The target is the sulfurtransferase TusA from the Terrabacteria group.

Target sequence: MNTLDARGLSCPEPVVMLRKAMASQEPAYQIVVDNPTSRENVTRYAEHQGYQVACVEHGGEYTLSITK

Starting nanobody, numbered sequentially along the chain: EVQLQASGGGFVQPGGSLRLSCAASGYIGSLKVMGWFRQAPGKEREFVSAISLRGRPITYYADSVKGRFTISRDNSKNTVYLQMNSLRAEDTATYYCAPSESRILTEDESYYDYWGQGTQVTVSS

Predicted starting complex, target first:
């Protein structure tokens, strides 16, 4: 599973990155963001696409695990 | 209104194993994460591990226990387990479980509430 790196990006780029990756139609994705706004926007998008989202926080960075 | 019961502690020799259980009851529908923390005498409470309670289980471990401890859950029993292998004297502590209503698995204990009673783990020759 490849981990997408969206740190340093601002709206809408983290969501755009995930959307492009989801063209693969895989059952799981992982993306790293560095702010709460990106965390929430990516989460909402992934859930609207039918995925479940879990989040690990460490050092102010968020790793989102997006699974079906 | 939420009750946590941690159990399974005991006395064990170095290299041994124990399995802790954390059973949740009461008004538990809003809980999204369960965390394990530990506190040795004279030290600050420290994070051990966390697991998501919804969807596919996602886990997070402190570096000091990674590879030796495994967190798991049985949602049909509202119970989370911590399998502790290769125990060391440094693992001696009171172990606490505490849930979070946030979906974020984090070392920051301020995200966790409803702290229950701990269970004692003692590792000594």

All structures and binding effects here are model predictions, and experiments might show otherwise.

## Step 1: G55L, R56A, I58L, T106H

In the binder's CDR2 loop, Gly55 grazes target Gln52, Arg56 rests on target Thr67, and Ile58 covers target Ala54 and Ser65. In CDR3, Thr106 hydrogen-bonds to target Glu57. Introducing these four mutations sharply lowers predicted affinity. No reliable complex emerges, so the cause cannot be traced.

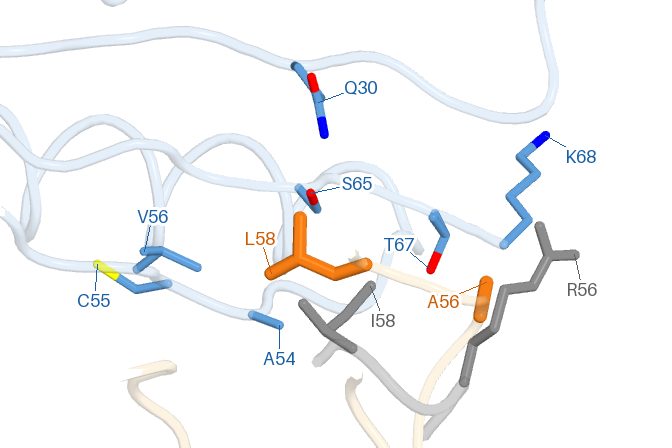
I58L and R56A near target Ala54, Ser65 and Thr67, with old side chains gray, new ones orange and target residues blue. In every panel, a dashed line is a polar contact in that particular model; the description keeps to bonds found in a majority of the models.

## Step 2: R56Q, R103Y, I104E, T106N

Alongside Arg56 and Thr106, two more binder residues change. Arg103 lies against target Thr43 and forms a salt bridge with target Glu47, while Ile104 contacts target Arg39, Cys55 and Glu57. With these mutations, the binder is expected to bind far less avidly. Its placement is uncertain, though a glutamate near target Glu57 could bring charge repulsion.

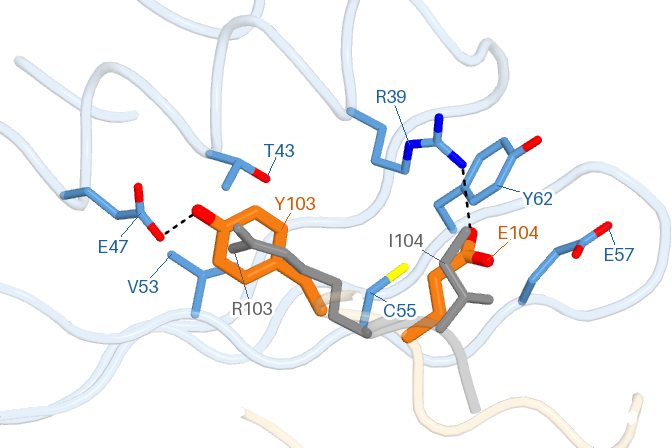
R103Y and I104E near target Arg39, Thr43, Glu47 and Glu57.

## Step 3: I104F, T106R

Both original CDR3 residues touch target Glu57, Ile104 by packing and Thr106 by a hydrogen bond. For this binder, the pair greatly hinders predicted binding. No dependable pose results; perhaps the larger side chains crowd the target's strand.

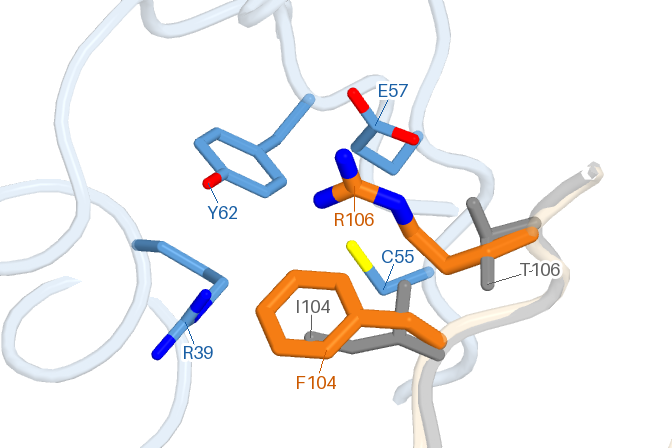
I104F and T106R overlaid on the earlier pose, near target Arg39, Cys55 and Glu57.

## Step 4: R103V, E107T

Binder Arg103 reaches Thr43 and Glu47 on the target's helix, whereas Glu107 only brushes target His58. When these mutations enter the starting design, modelled binding is severely weakened. The binder cannot be placed reliably. Valine, branched and nonpolar, may suit position 103 poorly, but E107T could also contribute.

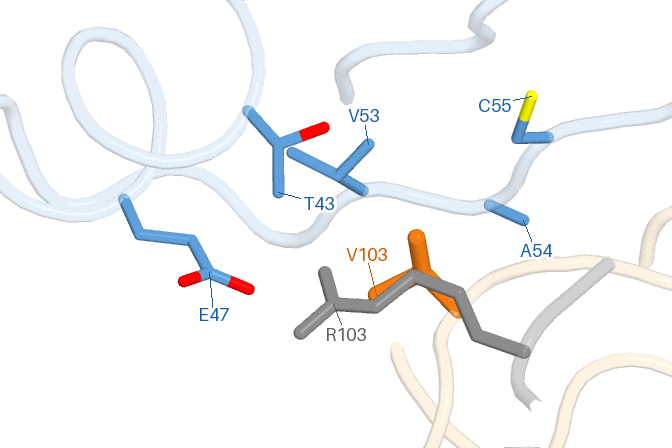
R103V near target Thr43, Glu47 and Val53.

## Step 5: R56L, I58V, T59I, Y111W

In CDR2, Arg56 meets target Thr67, Ile58 meets target Ala54 and Ser65, and Thr59 skims target Val56. Tyr111 in CDR3 has no steady partner. Engineered into the starting design, these mutations tighten predicted binding, and all four carry forward.

Leu56 still contacts target Thr67, Val58 keeps only target Ala54, and Ile59 and Trp111 add no contacts. Elsewhere, binder Arg103 gains a hydrogen bond to the backbone of target Val53, and Thr106 takes over from Ile104 in packing against target Glu57. Smaller CDR2 side chains may let the binder settle better, though no single mutation can be credited.

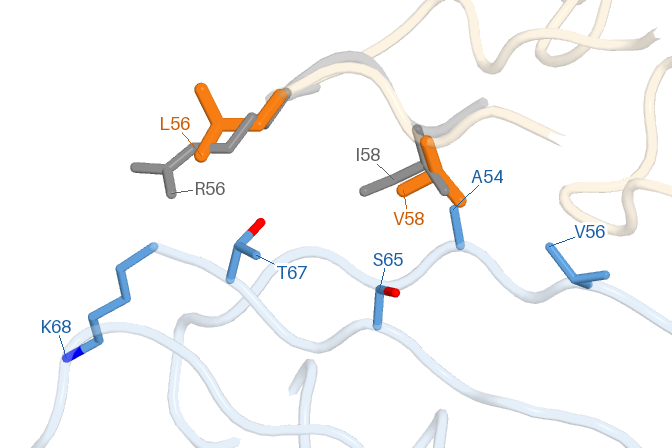
I58V and R56L near target Ala54, Ser65 and Thr67.

## Step 6: L56G, I104T

Binder Leu56 leans on target Thr67, and Ile104 on target Arg39 and Cys55. Introducing both mutations into the best design so far greatly lowers computed affinity. There is no trustworthy pose to inspect, but threonine plausibly offers too little nonpolar surface at 104.

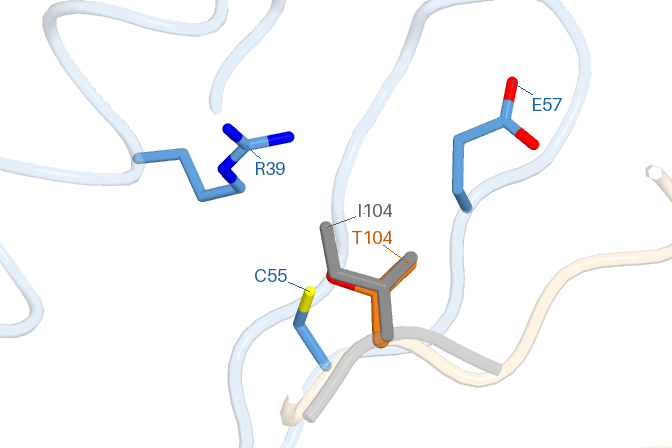
I104T near target Arg39, Cys55 and Glu57.

## Step 7: R103Y, I104Q

Binder Arg103 now contacts target Thr43, Glu47, Val53 and the Cys55 backbone, while Ile104 sits against target Arg39 and Cys55. With this pair, the binder is predicted to bind much less avidly. Its position is unresolved, though a polar residue again replaces the hydrophobic Ile104.

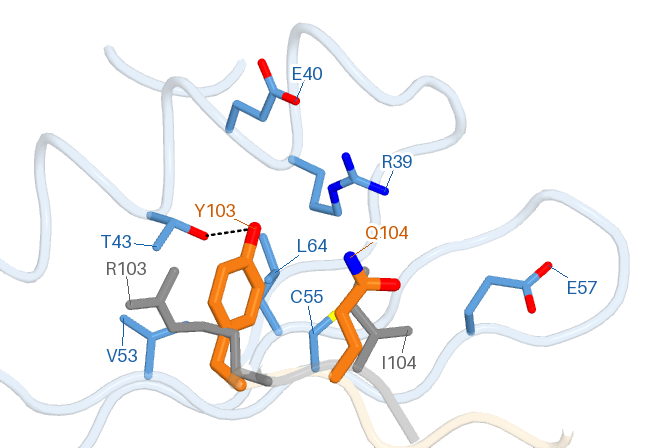
R103Y and I104Q near target Arg39, Thr43, Val53 and Cys55.

## Step 8: I59S, T106G

Binder Ile59 hardly reaches target Val56, while Thr106 both packs against and hydrogen-bonds to target Glu57. These mutations strongly hinder modelled binding.

Ser59 has no steady contact, and Gly106 only grazes target Glu57. Binder Arg103 loses its bond to target Val53, although Leu105 gains packing against target Cys55. Losing the threonine hydroxyl while making the loop more flexible is a likely cause, but I59S may share responsibility.

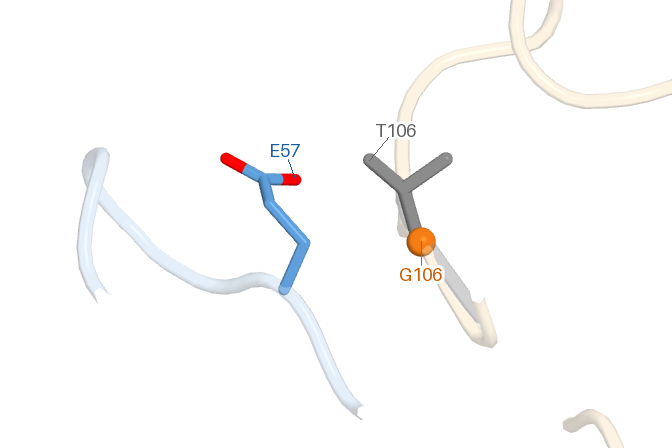
T106G beside target Glu57.

## Step 9: I59P, T106Q

The same binder residues change: Ile59, at the edge of target Val56, and Thr106, bonded to target Glu57. When these mutations enter the best design so far, predicted binding is drastically weakened, with no clear pose. Proline may distort the backbone, and glutamine may be too long to reproduce threonine's bond.

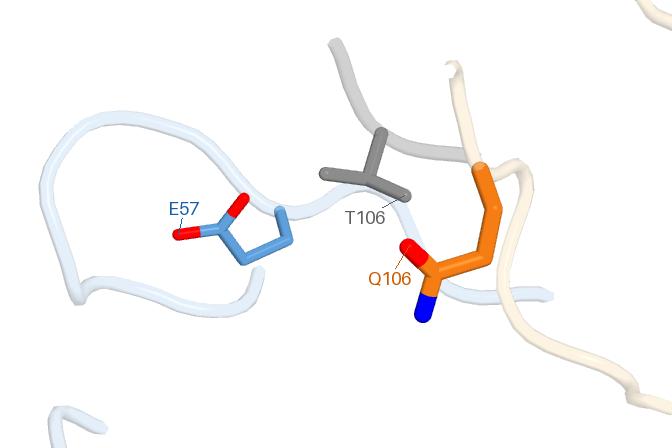
T106Q beside target Glu57.

## Step 10: R54F, G55S

Arg54 and Gly55 in CDR2 make only glancing contact with target Gln52. Engineered into the best design so far, the pair roughly preserves predicted binding and is not kept.

Phe54 spreads over target Gln52, Val53 and Ala54, Ser55 stays peripheral, and Thr106 loses its packing against target Glu57. The gain and loss may offset each other: added contact need not mean a better design.

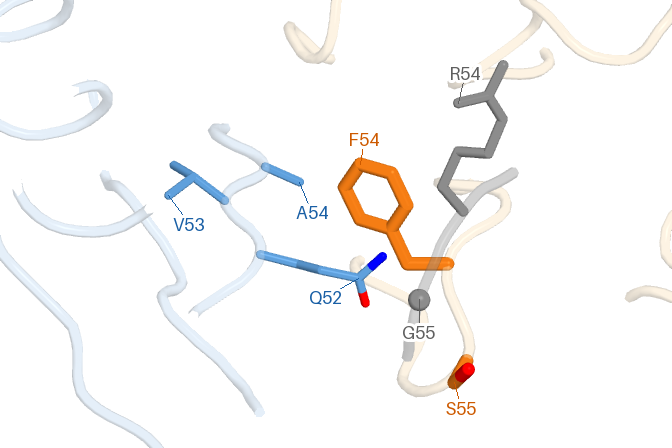
R54F and G55S near target Gln52, Val53 and Ala54.

## Step 11: L56I, L105S

Binder Leu56 touches target Thr67. Leu105 in CDR3 pairs its backbone with those of target Cys55 and Glu57, as in a β-sheet, while covering target Val56. Introducing these mutations steeply lowers expected affinity, and no convincing complex forms. Serine could make the same backbone bonds, so leucine's side chain may be what steadies the pairing, though L56I is not ruled out.

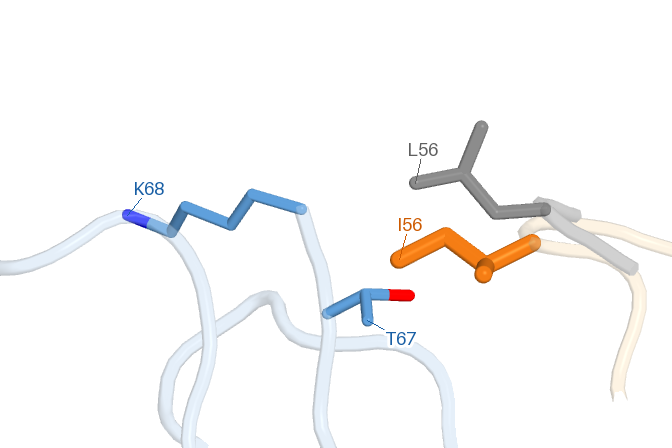
L56I overlaid on the earlier pose, near target Thr67 and Lys68.

## Step 12: R54I, L56G

Binder Arg54 brushes target Gln52, and Leu56 rests on target Thr67. With these mutations, the binder is predicted to bind more avidly, and both carry forward.

Ile54 only skims target Gln52 and Val53, while Gly56 hydrogen-bonds to target Thr67 through its backbone. Glycine may let the loop approach more closely, although R54I could also help. Since L56G appeared in step 6 too, suspicion there shifts toward I104T.

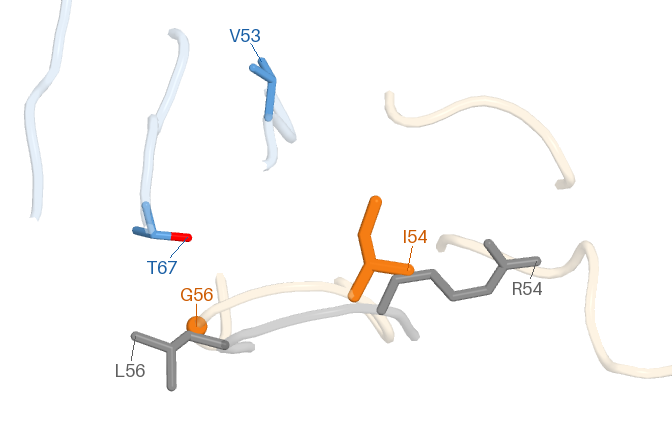
L56G and R54I near target Val53 and Thr67.

## Step 13: R103Y, I104Y

Binder Arg103 links the target's helix (Thr43, Glu47) and strand (Val53, Cys55), and Ile104 contacts target Arg39 and Cys55. For this binder, the two tyrosines greatly hinder computed binding.

Tyr103 hydrogen-bonds to target Thr43 and lies along the strand, and Tyr104 adds a hydrogen bond to target Arg39. However, the salt bridge to target Glu47 disappears, as does the bond from Thr106 to target Glu57. The rings may win their contacts by displacing the rest of the loop.

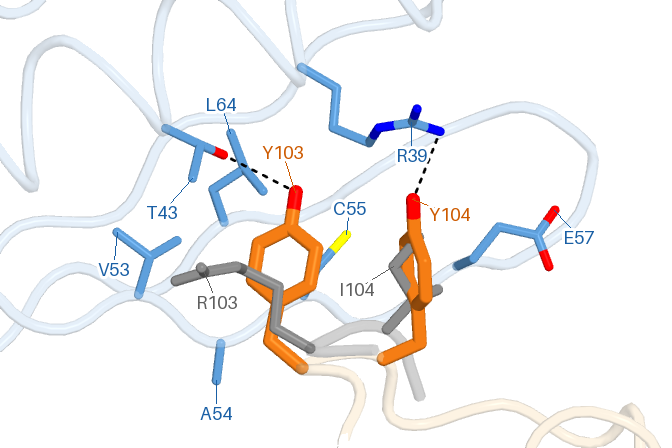
R103Y and I104Y near target Arg39, Thr43, Cys55 and Glu57.

## Step 14: G55N, R103S

Binder Gly55 lightly touches target Gln52 and Thr67, and Arg103 holds its salt bridge to target Glu47. When both mutations are introduced, predicted binding is essentially unchanged, and neither is kept.

Asn55 hydrogen-bonds to target Gln52 and Thr67, while Gly56 loses its own bond to the latter. Ser103 gives up the helix but retains bonds to the backbones of target Val53 and Cys55. The salt bridge seems dispensable, though Asn55 may be compensating.

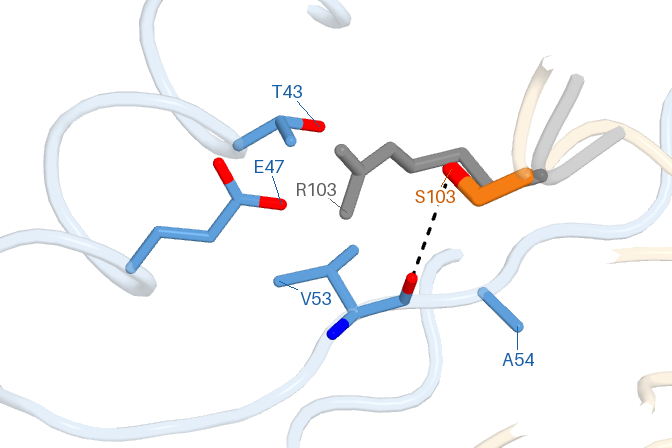
R103S near target Thr43, Glu47, Val53 and Ala54.

## Step 15: I28T, R103Q

Ile28 in CDR1 has no lasting target contact, while Arg103 engages target Thr43, Glu47, Val53 and Cys55. Engineered into the best design so far, these mutations tighten modelled binding, and both carry forward.

Gln103 hydrogen-bonds to target Glu47, packs against target Val53 and Ala54, and keeps the backbone pairing with target Cys55. Thr28 still has no steady partner. The shorter glutamine may fit between helix and strand more comfortably, although an indirect effect of I28T remains possible.

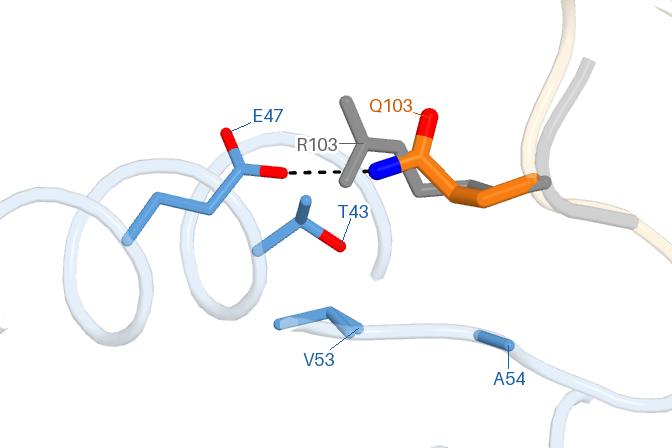
R103Q near target Thr43, Glu47, Val53 and Ala54.

## Step 16: G56W, I59F, L105G, T106K

Binder Gly56 bonds to target Thr67, Ile59 grazes target Val56, and Leu105 and Thr106 hold the target strand from Cys55 to Glu57. Introducing these mutations lowers predicted affinity dramatically. No credible pose remains, plausibly because two residues holding the strand change together.

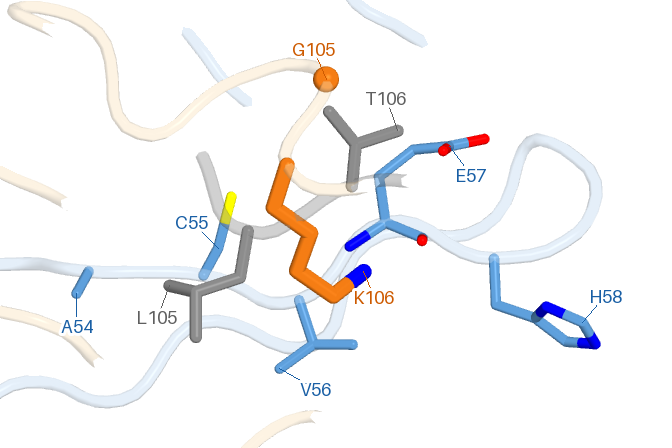
L105G and T106K overlaid on the earlier pose, near target Cys55, Val56 and Glu57.

## Step 17: I54S, E101K, I104T, W111Y

Binder Ile104 packs against target Arg39 and Cys55. Ile54 skims target Gln52 and Val53, Trp111 skims target Arg39, and Glu101 has no steady contact. With these mutations, the binder is expected to bind less avidly.

Thr104 keeps target Cys55 but loses target Arg39, and the other new residues stay peripheral. Binder Gly56 also loses its bond to target Thr67, and Leu105 its packing against target Cys55. As in step 6, I104T is a likely but unproven cause.

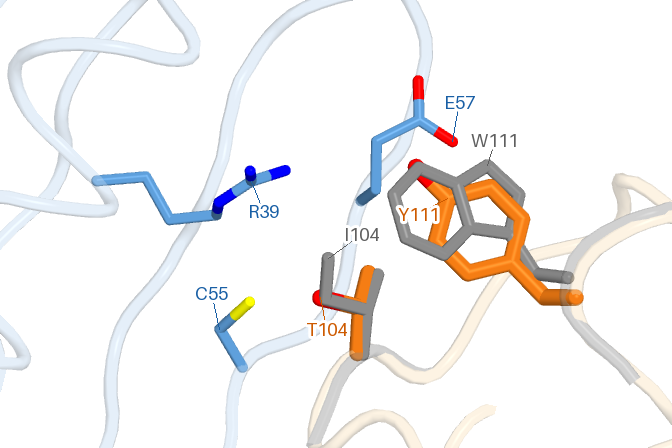
I104T and W111Y near target Arg39, Cys55 and Glu57.

## What the predictions favor

The best design overall comes from step 15, and its predicted binding is far better than the starting design's. It carries I28T, R54I, R56G, I58V, T59I, R103Q and Y111W.

Final sequence: EVQLQASGGGFVQPGGSLRLSCAASGYTGSLKVMGWFRQAPGKEREFVSAISLIGGPVIYYADSVKGRFTISRDNSKNTVYLQMNSLRAEDTATYYCAPSESQILTEDESWYDYWGQGTQVTVSS

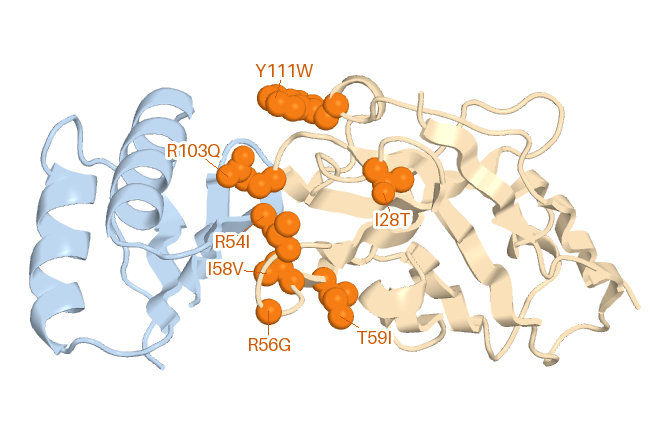
The final complex, with the target pale blue, the binder pale orange and side chains that differ from the start as orange spheres.

The predictions favor a CDR3 that pairs with the target's strand, using the backbones of binder positions 103 and 105 to bond with target Cys55 and Glu57. They favor a polar side chain at 103, such as glutamine reaching target Glu47, with no need for a charge. Next come hydrophobic Ile104 against target Arg39 and Cys55, Leu105 over target Cys55 and Val56, and the short hydroxyl-bearing Thr106 bonded to target Glu57.

In CDR2, compact residues serve well: Gly55 and Gly56 offer backbone bonds to target Gln52 and Thr67, and Val58 covers target Ala54. Framework Tyr60, never varied, rests on target Val56 and hydrogen-bonds to target His58.

The predictions argue against polar or aromatic residues at 104, shrinking Leu105, replacing Thr106, and valine or tyrosine at 103. Every step combines mutations, so these preferences are inferences from groups of changes.